Interviewer: How does a small helical protein grip exposed strands that mix charged, polar and greasy side chains? That is the problem posed by a DUF2796 domain-containing protein from an unclassified Nitrosomonas.

The target sequence is: MYRKSIMTGWLLFFAASSCGAIASAEHPMHEPHVHGIAVLNIVLEKNEVHLTLESPAMNLLGFEHAPVTDEQKAVFRITQQTLTEATGLFTFPGANCQLQSSDIQMLEKQTHSDHDDHGHASEHADIHANYRFNCSQIQQLNDITTHLFAVFPGIQQIKAQWITSRSQGMKTLTPATNSLTIK

The starting 63-residue minibinder is: MSEEKREKLEMIATTIGNLTRSIERVKKKMEEEGPTEFSERRLEVFQHALAIAQKNYADVLAE

Computed backbone of the complex, before any changes:
């Protein structure tokens, strides 16, 4: 049951953290609402690759409000279509992957906990994406390449985290180093 | 405990912490605005990833 699993998992995590260096509180993944930075979580399980993307809307649209001008409306529509179709956003060499689902949330307002700036009452907006790929040859997958930098030049860094049943890792991606090794 | 094992555990613990914070952010948003199909699916992905990381941590610890 969801409640029981969460309570048990939290207690175990706390105990495990006390046995070694405490990394969870002192090494947080970068928060998603820093202009120029996006966050990518990657989970490999069975024949599927799940990706979650979080980015300030500024990185993808160049603005963080509902589109008003015709130019803004065109950028909004094209960005949403590009993210939804996901064509050419990720490469999974050798794994024979096909997109099974994509869900895009445009212009999600930031919650209080994600922003420390109390002196500015302005609101910021993010774009979130969920992807699921089915990869018939996932055992051949060693590297994942993102093309997000070329498609969205407003992204300067991607804080990536990946997890498989055998290992996990983190890497800060840049236009010059846009691939991560998942082995 | 070897240095290699310590470094593996620290990396996994960092991953667990990051996932935990992501889950908390999604849950807070759902509490404030109500759940949606999008937020429920996103939460499921993070929770599943957390379970995998917890298992990986336990496996390394037991080595």
């Amino acid at each position: 049951m969801y409640r029981k699993s969460i309570m048990t998992g939290w207690l175990l995590f706390f105990a495990a953290s006390s046995c070694g260096a405490i990394a969870s509180a002192e090494h947080p993944m970068h928060e998603p609402h820093v202009h120029g930075i996006a966050v990518l979580n990657i989970v490999l399980e069975k024949n599927e690759v799940h990706l979650t993307l979080e980015s300030p809307a500024m990185n993808l649209l160049g603005f963080e409000h509902a589109p008003v001008t015709d130019e803004q409306k065109a950028v909004f529509r094209i960005t949403q279509q590009t993210l939804t179709e996901a064509t050419g956003l990720f490469t999974f060499p050798g794994a024979n992957c096909q997109l099974q689902s994509s869900d895009i949330q445009m212009l999600e307002k930031q919650t209080h906990s994600d922003h420390d700036d109390h002196g500015h009452a302005s609101e910021h907006a993010d774009i979130h994406a969920n992807y699921r790929f089915n990869c018939s040859q996932i055992q051949q997958l060693n590297d994942i390449t993102t093309h997000l930098f070329a498609v969205f030049p407003g992204i300067q860094q991607i804080k990536a985290q990946w997890i498989t049943s055998r290992s996990q890792g983190m890497k800060t991606l840049t236009p010059a180093t846009n691939s991560l090794t998942i082995k | 405990m070897s240095e290699e094992k310590r470094e593996k555990l620290e990396m996994i613990a960092t991953t667990i912490g990051n996932l935990t914070r992501s889950i908390e952010r999604v849950k807070k948003k759902m509490e404030e605005e109500g759940p949606t199909e999008f937020s429920e699916r996103r939460l499921e992905v993070f929770q599943h990833a957390l379970a995998i990381a917890q298992k990986n941590y336990a496996d390394v610890l037991a080595e």

Designer: Two binder helices meet those strands and nearby loops. All structures and outcomes here are computed rather than measured, with each change judged from a predicted interface. Every mutant builds on the incumbent, the best design so far.

Interviewer: Is E10Q/N18Q predicted to bind better than the start, worse, or the same?

Designer: Worse. Both changes sit in the first helix, where position 10 makes no steady contact either way. Asn18 hydrogen-bonds to target Gln161, whereas the longer glutamine only grazes Gln161 and Met170. That lost bond is the likelier cause.

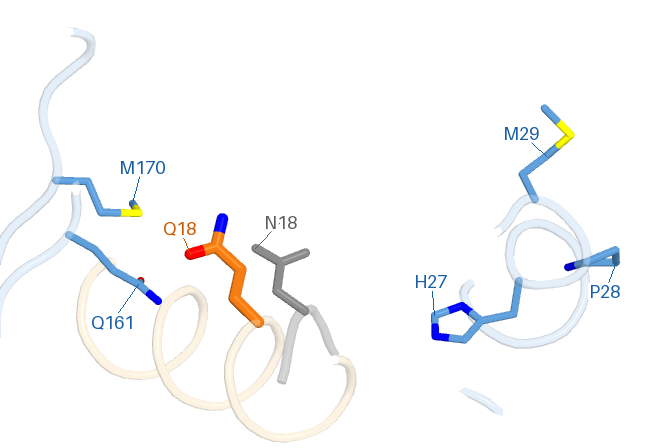
N18Q near target Met29, Gln161 and Met170, with the old side chain gray, the new one orange and target residues blue. Only one of the repeated predictions is pictured each time, with dashes for its possible hydrogen bonds; some don't hold up in repeat predictions, and the text doesn't count them.

Interviewer: What does F38H, in the second helix, do to predicted affinity?

Designer: Lowers it. Phe38 lies against target Asp103, Ile104, Gln105, His128 and Asn130. Histidine adds a hydrogen bond to Asp103 but loses Ile104 and Asn130, suggesting that broad coverage matters more here than a polar bond.

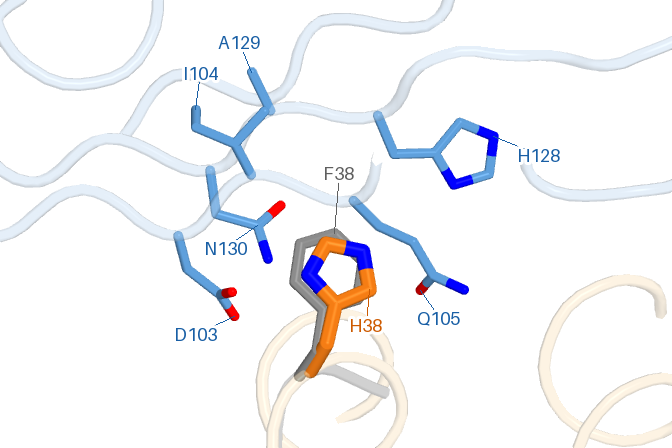
F38H beside target Asp103, Ile104, Gln105, His128 and Asn130.

Interviewer: With H48R, does the modelled binder become less sticky?

Designer: No, far stickier. His48, in the second helix, hydrogen-bonds to target Glu45, and arginine makes that a salt bridge. A dependable positive charge probably suits the carboxylate better than a mostly neutral ring. This becomes the incumbent.

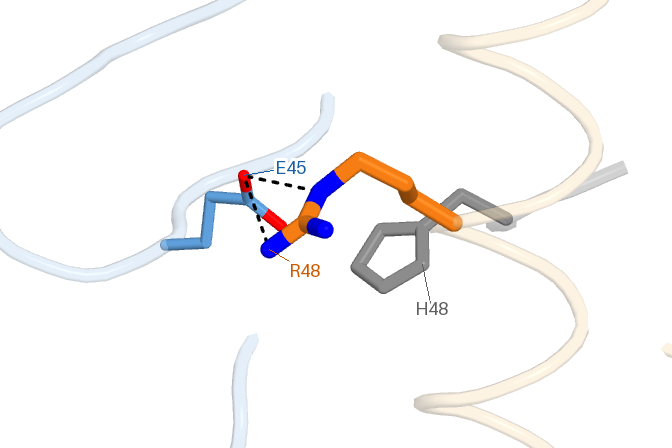
H48R beside target Glu45.

Interviewer: Does N18D/K29S show enhanced predicted affinity?

Designer: No, greatly diminished. Aspartate gives up Asn18's bond to target Gln161 and its contact with Met29. Further along the first helix, Lys29 forms a salt bridge with target Glu108 and bonds to the Lys109 backbone; serine manages only a hydrogen bond to Glu108. Binder Asn56 also loses its bond to target Gln168, so the blame cannot be divided.

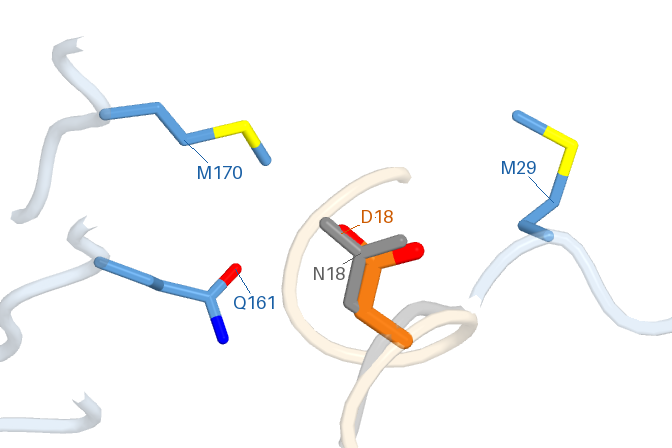
N18D near target Met29, Gln161 and Met170.

Interviewer: Is predicted binding better after R41A/N56A, or not?

Designer: Not better; far worse. In the incumbent's second helix, Arg41 pairs with target Asp103, and Asn56 bonds to Gln168 and the Thr164 backbone. Alanine side chains can do neither job. The mutant has no reliable predicted placement, so its contacts cannot be read.

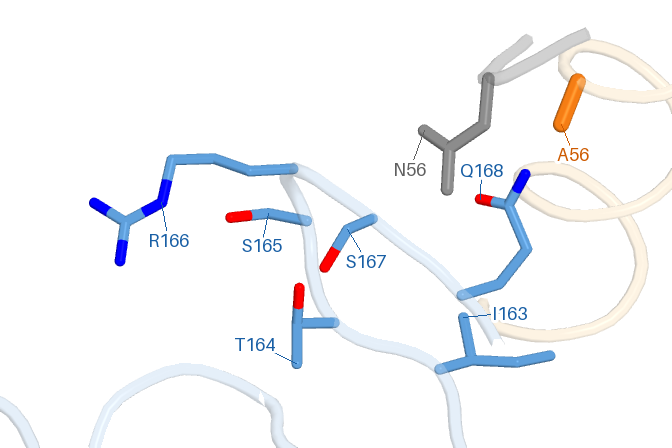
N56A near target Thr164 and Gln168.

Interviewer: Where does N56R leave predicted binding against the incumbent?

Designer: Worse off. Arginine keeps a bond to target Gln168, rests against Ser165 and Arg166, and bonds to the Arg166 backbone instead of Thr164's. The short amide may simply fit better, and it avoids putting two positive charges together.

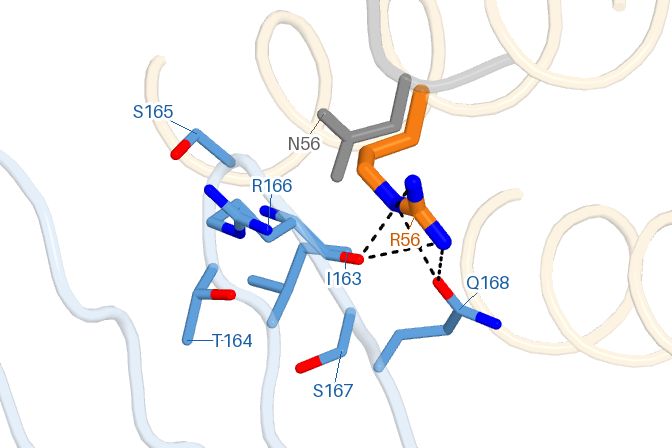
N56R beside target Thr164, Ser165, Arg166 and Gln168.

Interviewer: How does R41H/V45R affect expected affinity?

Designer: It lowers it sharply. His41 hardly reaches target Asp103, so that salt bridge goes. Val45, a turn along the helix, only brushes the target, while arginine there bonds to His50 and the Leu51 and Tyr131 backbones. Meanwhile binder Arg42 loses its bond to the target's Ala129 backbone and its packing on Asn130. The new bonds may come at a neighbor's expense, though neither change is isolated.

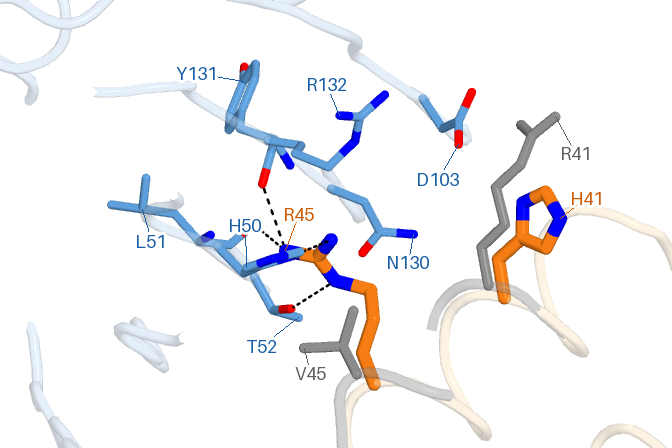
V45R and R41H near target His50, Leu51, Asp103, Asn130 and Tyr131.

Interviewer: Is the binder predicted to be less sticky with E33L?

Designer: No, about equally sticky. Glu33, in the first helix, sits near the like charge of target Glu108. Leucine removes that pairing and touches Thr111, and binder Glu32 gains a bond to Thr111, though Asn18 slips off target Met29. Any repulsion seems to cost little, and the incumbent stays.

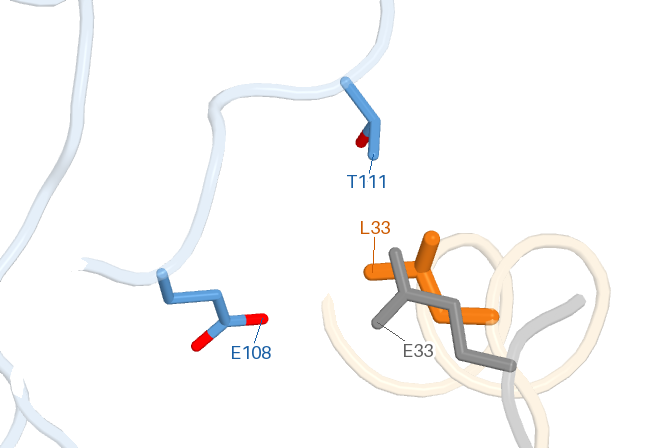
E33L near target Glu108 and Thr111.

Interviewer: Is computed affinity enhanced in M11I/R41K?

Designer: Yes, enhanced. In the first helix, Met11 scarcely meets target Gln168, while isoleucine packs against it. Lys41 preserves the salt bridge to target Asp103. The added packing could explain the gain, but the changes come together, and both carry forward.

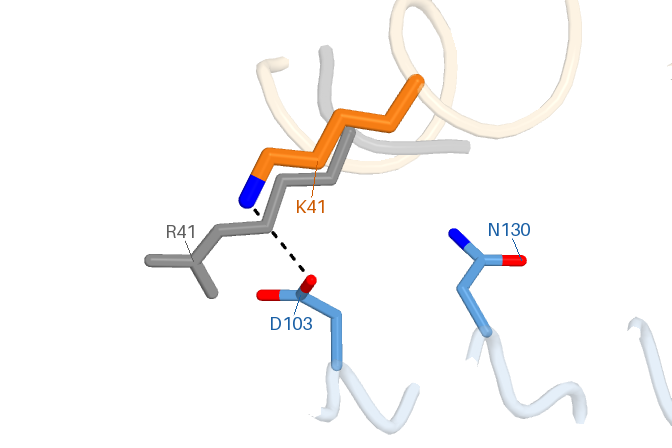
R41K beside target Asp103 and Asn130.

Interviewer: Does modelled binding improve after N18T/R25V?

Designer: No, it is far worse. Thr18 still touches target Met29 and Gln161 but lacks the hydrogen bond. Val25, also in the first helix, cannot replace arginine's salt bridge to target Glu54 and only skims Glu31. Either loss could matter.

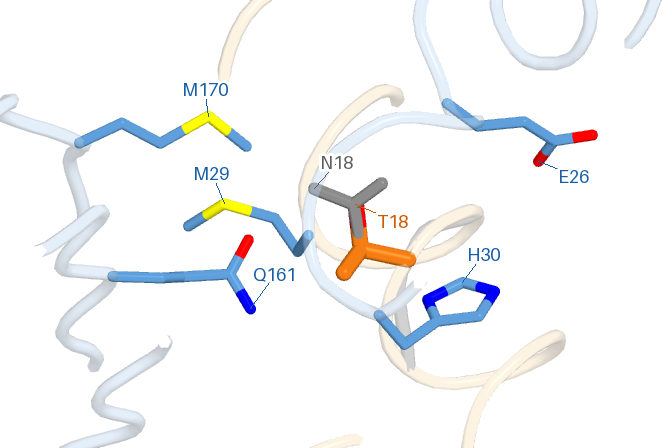
N18T near target Met29, Gln161 and Met170, with the old binder laid onto the new pose.

Interviewer: Is R21A/R25N expected to be better, worse, or the same?

Designer: About the same, so it is not kept. Arg21, in the first helix, bonds to the backbone of target Glu26, while alanine has no lasting contact. Asn25 trades the Glu54 salt bridge for a hydrogen bond to target His30. That bridge appears dispensable, at least in this combination.

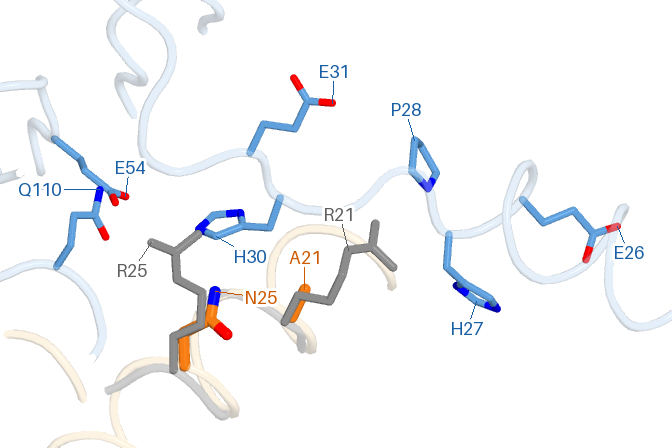
R21A and R25N near target Glu26, His30 and Glu54.

Interviewer: What happens to predicted affinity with R21E/A49M?

Designer: It falls steeply. Glu21 leaves target Glu26 and bonds to His27. In the second helix, Ala49 rests on target Val43, and methionine extends to Asn41 and Ile163 as well. Binder Phe46 then loses target Thr52, which Val45 picks up. Crowding is plausible, but so is a penalty from the charge reversal.

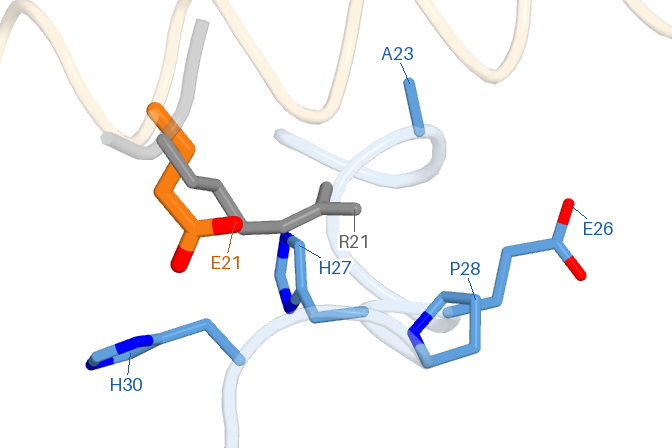
R21E near target Glu26, His27 and His30.

Interviewer: Does E33I make the modelled binder less sticky?

Designer: No, it is about as sticky as before. Isoleucine removes the negative charge near target Glu108 and finds no consistent partner. As with leucine, this position seems to matter little.

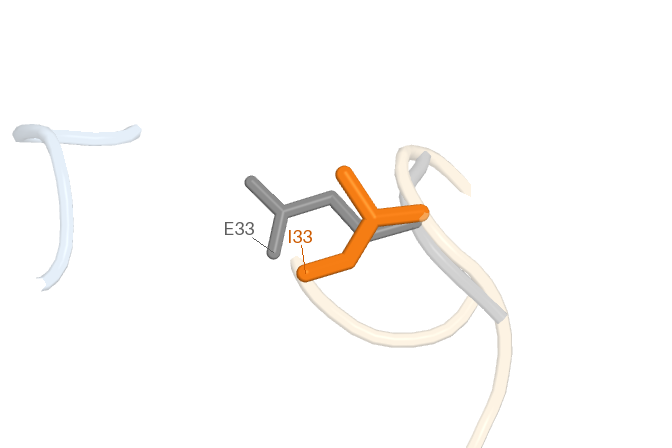
E33I, with the old binder laid onto the new pose and no target residue close enough to draw.

Interviewer: Does R21E/F46L enhance expected affinity?

Designer: No, it diminishes it. Glu21 again gives up the backbone bond to target Glu26, this time resting on His30. In the second helix, Phe46 packs against target Asn41 and Thr52, which the smaller leucine hardly reaches. Lost packing may contribute, but both mutants with Glu21 fare poorly, so it remains a suspect too.

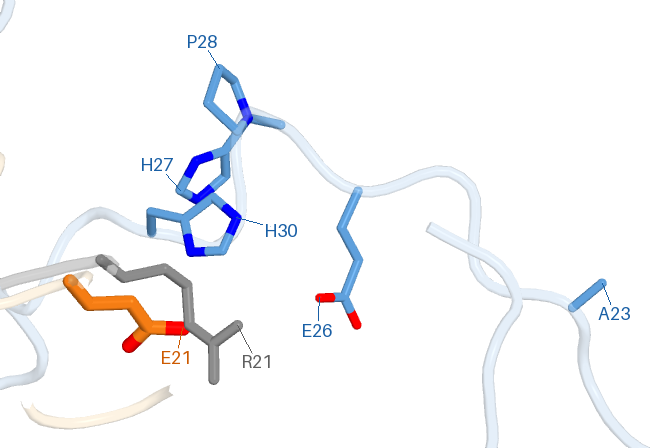
R21E near target Glu26, His27 and His30.

Interviewer: Is computed binding better after R25S/F38L, or not?

Designer: It is far worse, with no trustworthy pose to inspect. The changes remove Arg25, the partner of target Glu54, and the Phe38 ring that spans Asp103 to Asn130 across neighboring strands. Since histidine at 38 hurts on its own and Arg25 can be replaced in one combination, I suspect the ring more.

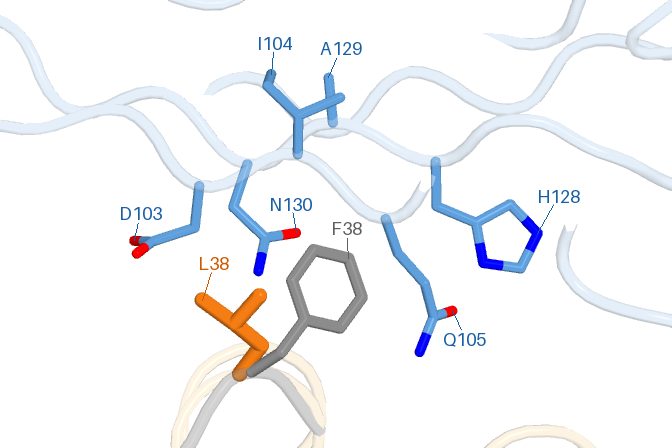
F38L near target Asp103, Ile104, Gln105, His128 and Asn130, with the mutant laid onto the earlier design's pose.

Interviewer: Is T15I/R21Y predicted to be better, worse, or the same?

Designer: Better. Thr15, in the first helix, touches target Gln161 and Ile163. Isoleucine keeps Gln161 and exchanges Ile163 for Gln168, Gly169 and Met170, although binder Ile11 loses Gln168. Tyr21 packs against target His30 instead of bonding to the Glu26 backbone. More nonpolar contact could explain the gain, but neither change earns sole credit. Both enter the incumbent.

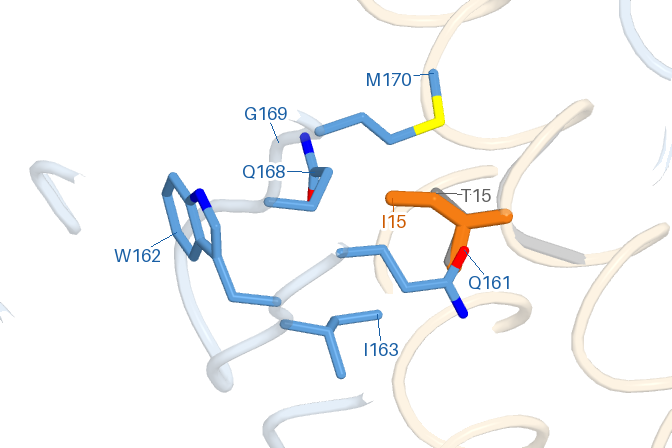
T15I beside target Gln161, Ile163, Gln168, Gly169 and Met170, with the old binder laid onto the new pose.

Interviewer: What does R42P do to modelled affinity?

Designer: Lowers it greatly. Arg42, in the second helix, bonds to target Asn130 and the Leu53 and Ala129 backbones, and lies against His128. Proline retains only a contact with Asn130. The pose shifts, binder Phe38 loses target Ile104 and His128, and Lys29 loses its bond to the target's Lys109 backbone. Proline probably strains the helix as well as erasing those bonds.

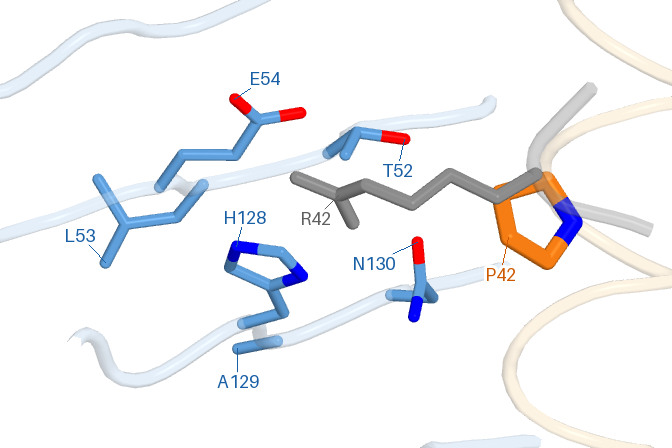
R42P near target Leu53, His128, Ala129 and Asn130.

Interviewer: Which design comes out best overall?

Designer: The one carrying M11I/T15I/R21Y/R41K/H48R. It is predicted to bind far better than the start, with a confidently modelled interface.

Its sequence is: MSEEKREKLEIIATIIGNLTYSIERVKKKMEEEGPTEFSEKRLEVFQRALAIAQKNYADVLAE

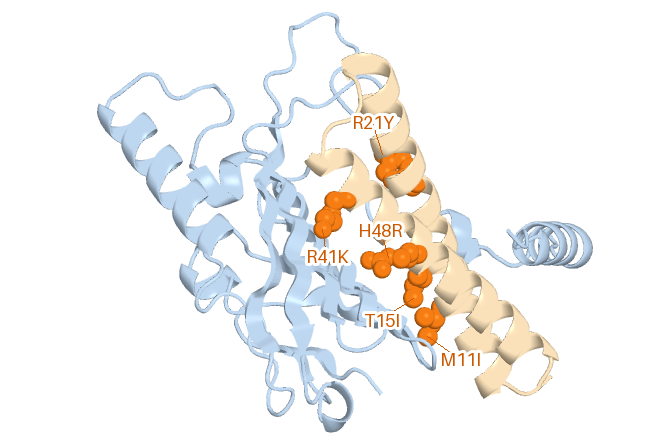
The final complex, with the target pale blue, the binder pale orange and side chains that differ from the start as orange spheres.

Interviewer: So what does this target want from a binder?

Designer: The predictions favor positive side chains facing its acidic ones, most clearly Arg48 against target Glu45. Single changes also support Phe38 over the target's Ile104 and His128, Arg42 bonding to its strand backbones, and the short amide of Asn56 beside its Thr164 and Gln168.

Paired changes give weaker support to a positive residue at binder position 41 for target Asp103, Lys29 for Glu108, Asn18 for Gln161, and Phe46 on Asn41 and Thr52. The same caution applies to Ile15 against target Met170 and Tyr21 against His30. Binder position 33 seems tolerant.

The predictions disfavor proline at 42 and, less certainly, glutamate at 21 or bulky residues at 45 and 49. Extra contacts are a poor bargain when they displace the ones already holding the helices to the target.